A tyrosine, set in a helix among aliphatic and charged neighbours, was the only aromatic residue of the site examined here. The target was an ArsR/SmtB family metalloregulator transcription factor from Alphaproteobacteria, and the binder was a nanobody (VHH) of 122 residues.

Target sequence: MRSLASRHRLMILCSLLGGELSVGELGERLGLTQSNLSRHLATLRDEGLVGTRRARTTIYYRITSERVLPILTELYKLFCAEGGVEQGPS

Starting nanobody: DVQLVESGGGSVQAGGSLRLSCAASGRTESILLVAWFRQAPGKEREFVVAILRFIGITSYADSVKGRFTISVDNAKDTVYLQMNSLKPEDTAVYYCAALAPGRYSGLHRPYWGLGTQVTVSS

Here is the predicted structure of the unmutated complex.
Amino acid sequence: MRSLASRHRLMILCSLLGGELSVGELGERLGLTQSNLSRHLATLRDEGLVGTRRARTTIYYRITSERVLPILTELYKLFCAEGGVEQGPS
Amino acid sequence: DVQLVESGGGSVQAGGSLRLSCAASGRTESILLVAWFRQAPGKEREFVVAILRFIGITSYADSVKGRFTISVDNAKDTVYLQMNSLKPEDTAVYYCAALAPGRYSGLHRPYWGLGTQVTVSS
């Protein structure tokens, strides 16, 4: 059984692949509430996968560990193989 | 969307080298992560290596670390896998995958190539 929390964390990590984003930018891209997003960001930060940078009143998140890459590929295998396009041989 | 074409596969003796290419076309600006997977007969597809395309962070499976090197030519939208010190255990179909937002949902999903065969003989 795949959790909604795992799907949200996958979406957050994918969004950060191209560089850092603020909490507001992540919320807009993902359609997540700030409280929901903050919970996931805290989890990712506590696991050492993302870090923060403050610029005035804005906090930016970025990927800080290469361990995120195998996690992303495993999460994609889990979610995309069941819900996405099959890589069917036919 | 995104299309991927692998090339460079073939047969080689143990200890040899091969260089695989993965050329991307379509909405390539949306590709942020590229990975290689491989699948040997009767086994599950396994992760080999991935790279964050624009910042160059990489992650290798332990079985290939030190022998395989991934690189990117962003001007050509092409990712390379240099495979050195090849072993018979590396024999597999190698698949390139790109992680990009889906057209309709915006969710990131893998786009797969058709694969290229690598055969390493003793």
């Amino acid at each position: 059984m795949r959790s909604l929390a795992s799907r949200h964390r996958l979406m957050i990590l994918c969004s950060l692949l191209g560089g850092e984003l603020s909490v507001g930018e992540l919320g807009e891209r993902l359609g997540l509430t700030q409280s929901n997003l903050s919970r996931h960001l805290a989890t990712l930060r506590d696991e050492g996968l993302v870090g923060t940078r403050r610029a005035r009143t804005t906090i930016y998140y970025r990927i800080t560990s290469e361990r995120v890459l195998p996690i992303l590929t495993e999460l994609y295998k889990l979610f995309c193989a069941e819900g996405g396009v099959e890589q069917g041989p036919s | 969307d995104v299309q991927l074409v692998e090339s460079g596969g073939g047969s080689v003796q143990a200890g040899g080298s091969l260089r695989l290419s993965c050329a991307a076309s379509g909405r390539t600006e949306s590709i942020l992560l590229v990975a290689w997977f491989r699948q040997a007969p009767g086994k599950e597809r396994e992760f080999v290596v991935a790279i964050l395309r624009f910042i160059g962070i990489t992650s290798y499976a332990d079985s290939v670390k030190g022998r395989f090197t991934i690189s990117v030519d962003n001007a050509k939208d092409t990712v390379y896998l240099q495979m050195n010190s090849l072993k018979p255990e590396d024999t597999a179909v190698y698949y390139c995958a790109a992680l990009a937002p889906g057209r309709y949902s915006g969710l990131h999903r893998p786009y797969w190539g058709l694969g290229t065969q690598v055969t390493v003989s003793s």

Nothing here was measured; every structure and effect on binding was predicted. Each variant was made from, and compared with, the best design so far, called the parent. Edited positions belong to the nanobody, and numbering runs sequentially along each chain, without an antibody scheme.

## Variant 1

The I57L+L99I+P110M variant was predicted to bind more tightly than the starting design, which could not be placed reliably on the target. In CDR2, L57 now rested against target E66. In CDR3, I99 met target Y76, and M110 lay across both T73 and Y76. Flexible, nonpolar methionine plausibly suited this helix face better than proline, although no edit was isolated. This variant became the parent.

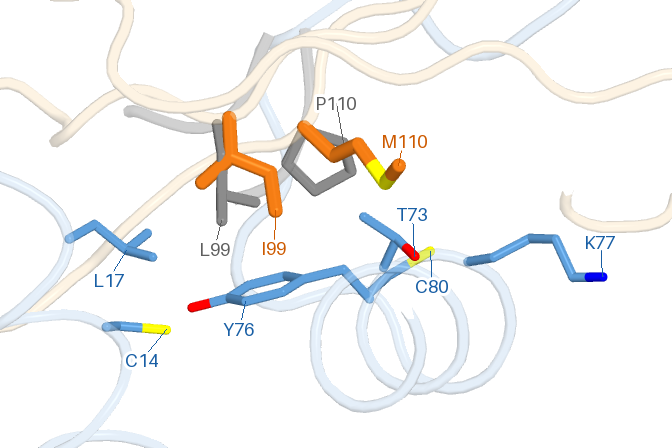
P110M and L99I near target T73 and Y76, with old side chains gray, new ones orange and target residues blue. Here and below, any dashes link polar atoms that lie close in one sampled model; the text goes by what most predictions agree on, which may be fewer bonds.

## Variant 2

What L57E+L107H+R109W did to predicted binding was weaken it greatly. The parent's L57 and R109 had packed against target E66 and V85, respectively, and L107 had grazed E82, but the variant had no dependable pose. A carboxylate beside target E66 may have been repelled. The edits were discarded.

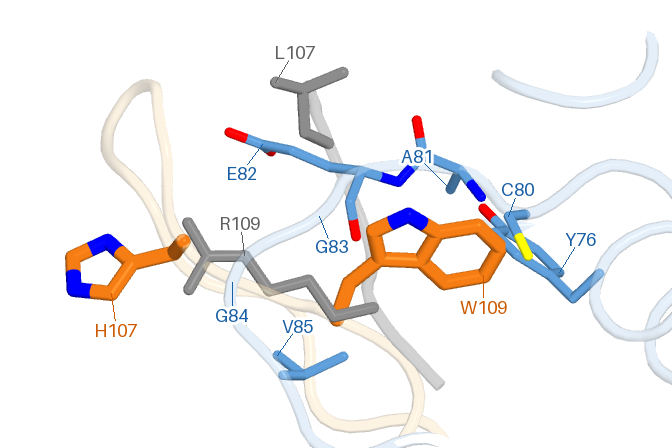
R109W and L107H, laid onto the parent's pose, near target E82 and V85.

## Variant 3

By the model's reckoning, I51R+S59R+G106P made a weaker binder than the parent, which was retained. Binder S59 had sat against target E66 and L69, I51 had brushed L69, and G106 had lacked a steady partner. The variant's placement was uncertain; the arginines may have crowded CDR2, or proline may have constrained CDR3.

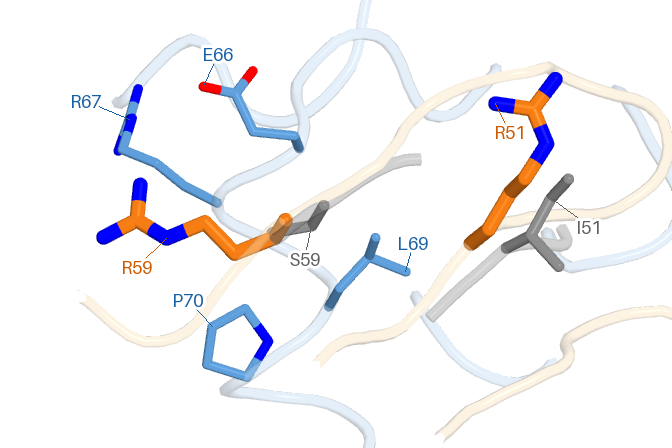
S59R and I51R beside target E66, R67, L69 and P70.

## Variant 4

For I51L+S59T+Y111L, the computed verdict on binding was much worse, and the parent stood. No credible pose replaced the one in which I51 and S59 had met target L69 and Y111 had skimmed E86. Even threonine's extra methyl group may have been too much at position 59, but the other edits could equally have been responsible.

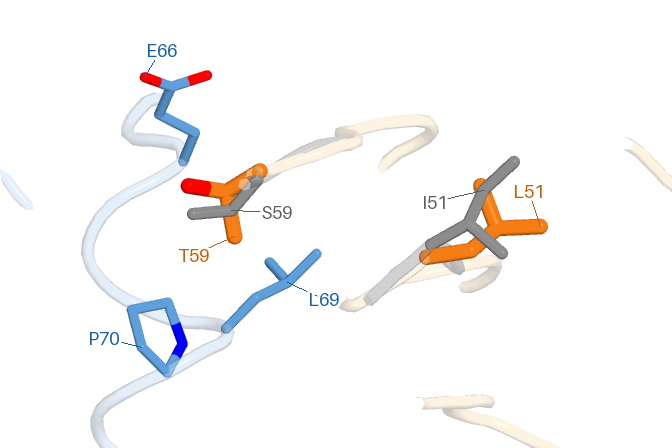
S59T and I51L, superimposed on the parent's pose, with target E66, L69 and P70.

## Variant 5

T58S+S105H+G106Q yielded a binder expected to grip the target about as firmly as the parent. Binder S58 kept threonine's glancing contact with target E66 and L69, H105 stayed as unengaged as the serine, and Q106 just reached E82. Binder L57 also gained contact with target S65. The edited positions appeared peripheral, and the variant was not carried forward.

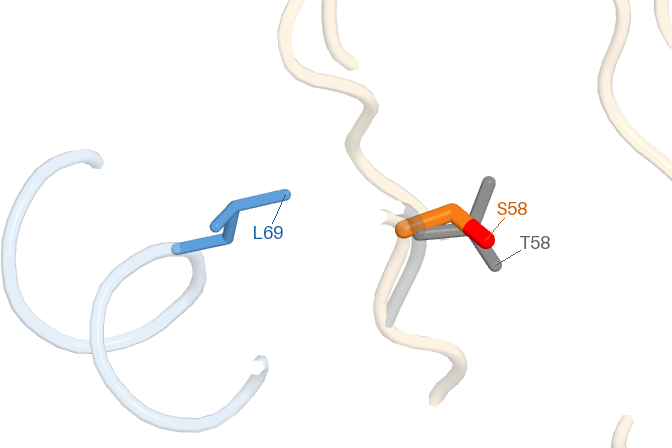
T58S next to target L69.

## Variant 6

The E29D+I99L+R103E variant was predicted to bind far less tightly than the parent and was dropped. It could not be positioned with confidence. Of the replaced residues, only I99 had held a steady contact, with target Y76. Isoleucine's branching may have fitted that ring better, though the charge reversal at position 103 could have acted indirectly.

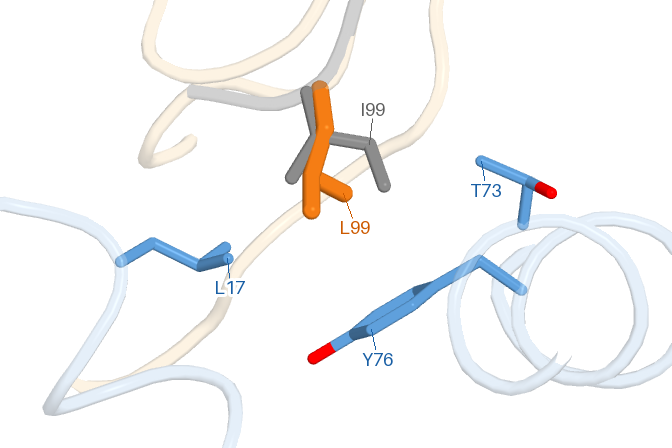
I99L among target L17, T73 and Y76.

## Variant 7

The effect of S59E alone was to weaken modelled binding greatly. Serine had nestled against target E66 and L69, whereas glutamate left no reliable pose. Repulsion from E66 was plausible, but the arginine and threonine variants had also lost ground, so limited room offered the more general explanation. Serine was kept.

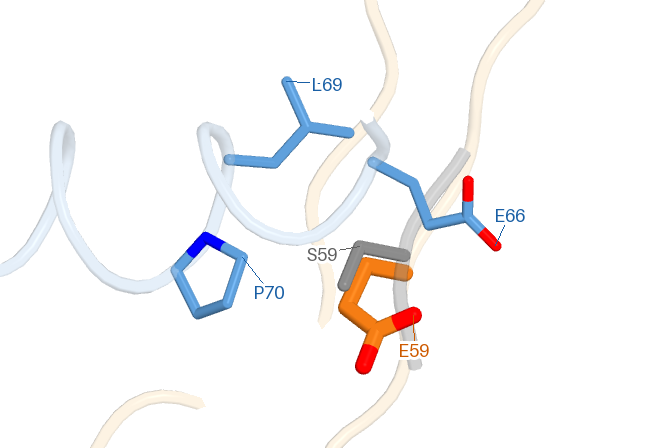
S59E beside target E66, L69 and P70.

## Variant 8

As the model judged it, L32F+L107A+R109Y was a much weaker binder than the parent and went no further. Binder L32 had leaned on target L17, R109 on V85 and, faintly, L107 on E82. With no trustworthy structure for the variant, the effect of the added rings could not be separated from that of the shortened leucine.

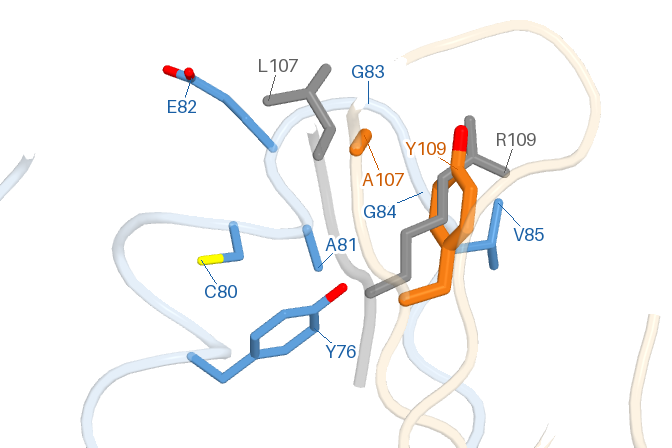
R109Y and L107A near target C80, E82 and V85.

## Variant 9

The verdict on I99L+H108L+M110L was a large fall in predicted binding. All the replaced residues had touched target Y76, and H108 had also hydrogen-bonded to the backbone of target C14. Leucine's side chain cannot form that bond, and the variant found no convincing pose, suggesting that hydrophobicity alone did not satisfy this patch. The parent remained.

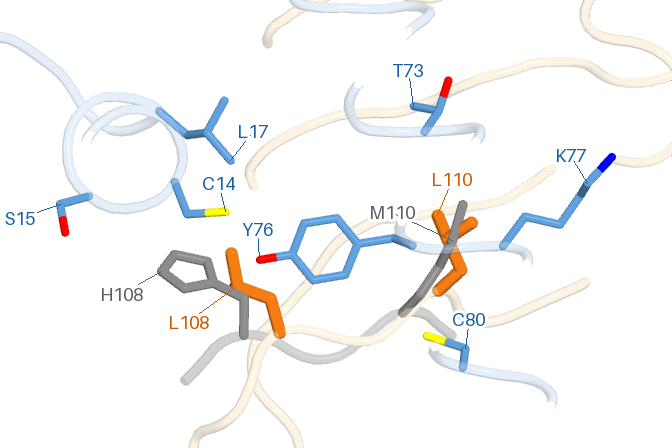
H108L and M110L with target C14, T73 and Y76.

## Variant 10

G106H gave a binder computed to hold the target about as firmly as the parent. Neither glycine nor histidine made steady contact. Elsewhere, binder S59 gained a hydrogen bond to the backbone of target E66, while R109 left target V85, changes that may have offset each other. The variant was not adopted.

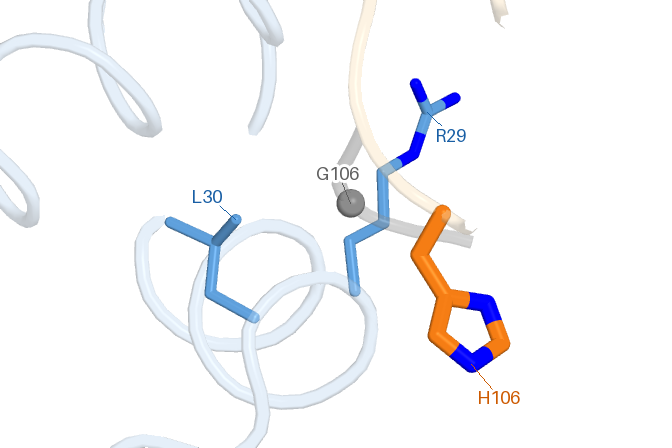
G106H near target R29 and L30.

## Variant 11

The F54Y+G106H+H108N variant was predicted to bind more tightly and became the parent. In a shifted pose, Y54 reached target G19, where phenylalanine had made no lasting contact. Binder N108 gave up histidine's contacts with target C14 but stayed against Y76 and hydrogen-bonded to it, as a small amide readily can with a phenol.

H106 remained free, and the S59 bond to target E66 and the loss of contact with target V85 recurred. Since G106H alone had been neutral, the gain probably involved F54Y, H108N or both.

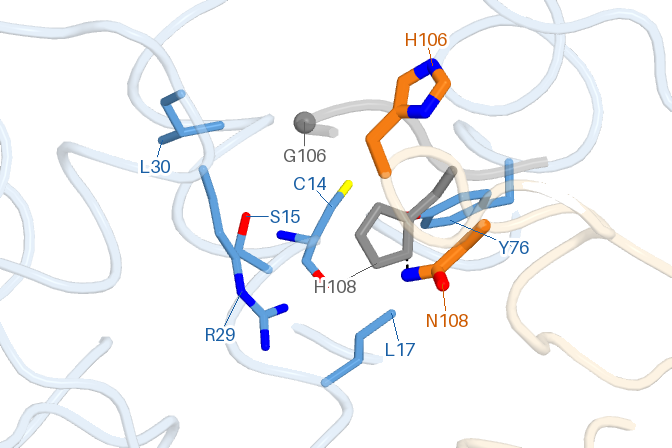
H108N and G106H with target C14, R29 and Y76.

## Variant 12

What I55N did to computed binding was strengthen it. Isoleucine had only brushed target I63, whereas asparagine hydrogen-bonded to its backbone, and binder L57 gained packing against target T64. The amide apparently supplied a polar partner for this strand that a hydrocarbon could not. The edit was carried into the new parent.

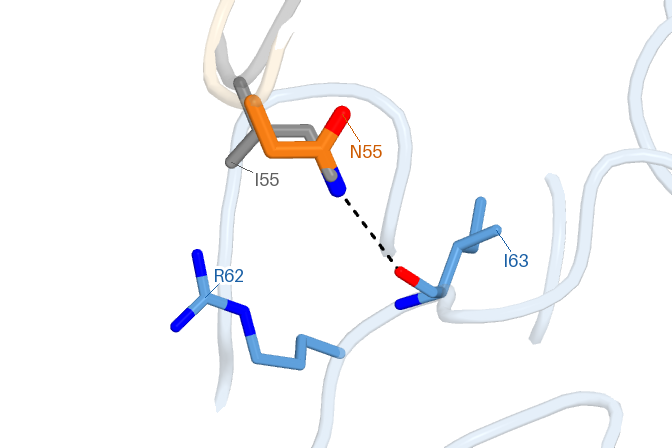
I55N beside target R62 and I63.

## Variant 13

By the model's estimate, L33V+I99L+R109H was a weaker binder than the parent and was set aside. Binder I99 had by now spanned target L17, T73 and Y76, but leucine kept only Y76. Position 33 switched from target T73 to L69, and position 109 traded packing on E86 for faint contact with C80 and V85. Binder Y54 also lost a hydrogen bond to the backbone of target I63, and M110 lost K77. The interface seemed to loosen in several places, with no single edit demonstrably responsible.

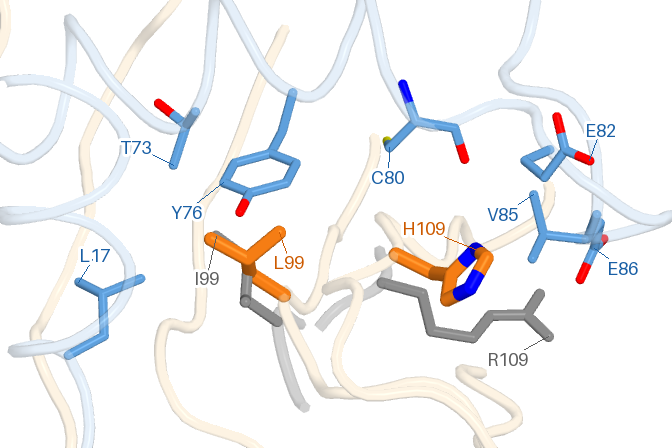
R109H and I99L with target L17, T73, Y76, V85 and E86.

## Variant 14

For L32Y+P101R+R103P, the predicted verdict on binding was little change, so the parent stayed. Binder Y32 covered target L17 and G18 just as leucine had, and positions 101 and 103 had no steady partners before or after. Binder N108 added a hydrogen bond to the backbone of target C14, without evident net benefit.

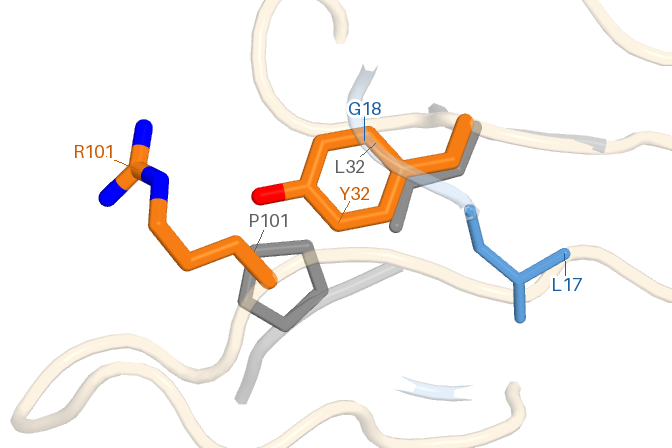
L32Y and P101R with target L17 and G18.

## Variant 15

L32Y+G102I+Y104G yielded a binder expected to grip more firmly than the parent, which it replaced. Binder Y32 again lay on target L17 and G18, and positions 102 and 104 remained without steady contacts. However, H106 now packed against target R29, and N108 bonded to the backbone of C14. Because Y32 and that bond had also appeared in the neutral variant 14, a reshaping of CDR3 was a reasonable, though unproven, explanation.

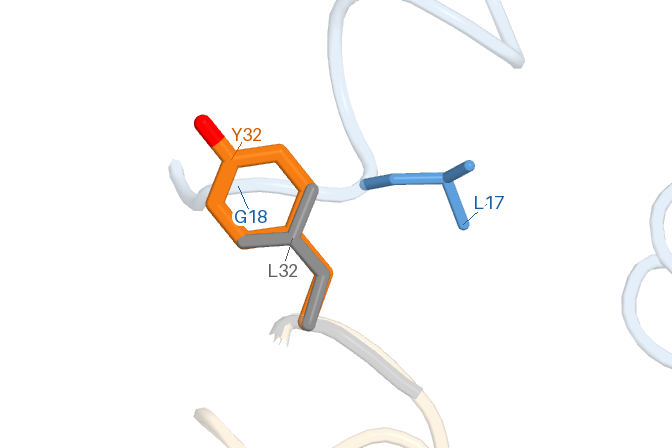
L32Y against target L17 and G18.

## Variant 16

The L57Y+N108W+M110E variant was predicted to bind far less tightly than the parent and was rejected. Binder Y57 preserved leucine's contacts along target I63 to E66. W108 kept the bond to target C14 and reached S15, C80 and the E82 backbone, but abandoned Y76. Where M110 had covered target T73, Y76, K77 and C80, glutamate merely grazed Y76 and V85.

As the pose shifted, binder F37 and R45 lost target K77 and A50 lost L69, while F47 gained T73 and S59 gained P70. Bulk and charge around target Y76 probably cost more than the new contacts returned.

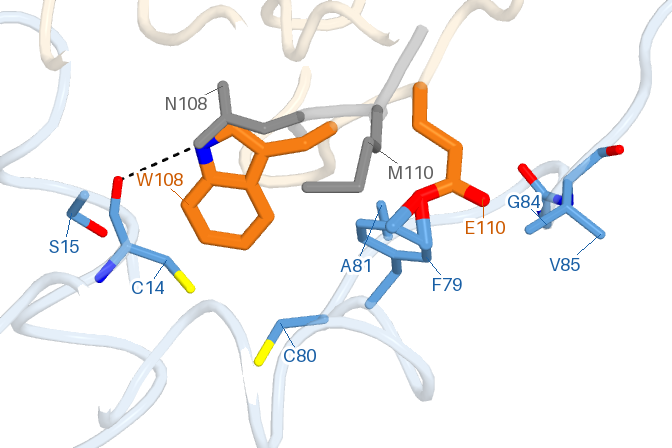
N108W and M110E with target C14, S15, C80 and V85.

## The resulting interface

The best design overall was variant 15, predicted to bind far better than the start and modelled with a confident interface. It carried L32Y+F54Y+I55N+I57L+L99I+G102I+Y104G+G106H+H108N+P110M.

Final sequence: DVQLVESGGGSVQAGGSLRLSCAASGRTESIYLVAWFRQAPGKEREFVVAILRYNGLTSYADSVKGRFTISVDNAKDTVYLQMNSLKPEDTAVYYCAAIAPIRGSHLNRMYWGLGTQVTVSS

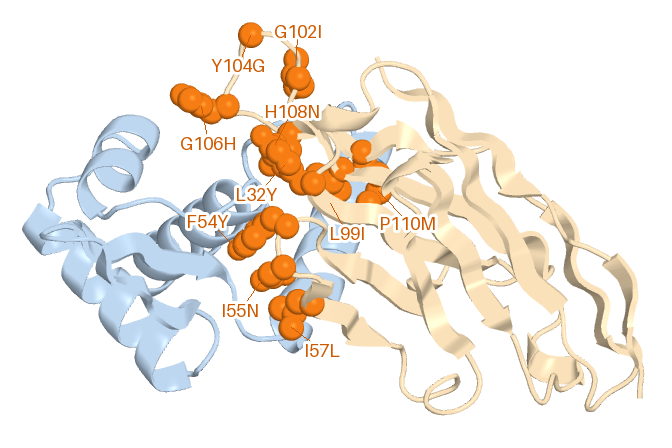
The whole final complex, with the target pale blue, the binder pale orange and side chains that differ from the start as orange spheres.

The predictions favored a binder that covered the target helix around T73 and Y76 with well-fitted nonpolar side chains, isoleucine at 99 and methionine at 110, alongside a compact asparagine at 108 that bonded to both Y76 and the C14 backbone. Framework residues F37, R45 and W112 supported this patch at target K77.

In CDR2, they favored hydrogen-bonding side chains facing the backbone of target I63: tyrosine at 54 and asparagine at 55, the latter the only gain traced to a single edit. Leucines at 52 and 57 supplied packing, and a small serine at 59 fitted against target E66 and L69. At the edges, either leucine or tyrosine at 32 covered target L17 and G18, and histidine at 106 met R29.

The clearest thing to avoid was glutamate at 59. On the weaker evidence of combined edits, the predictions also disfavored other larger residues there, leucine at 99, acidic side chains at 57 or 110, and leucine or tryptophan at 108.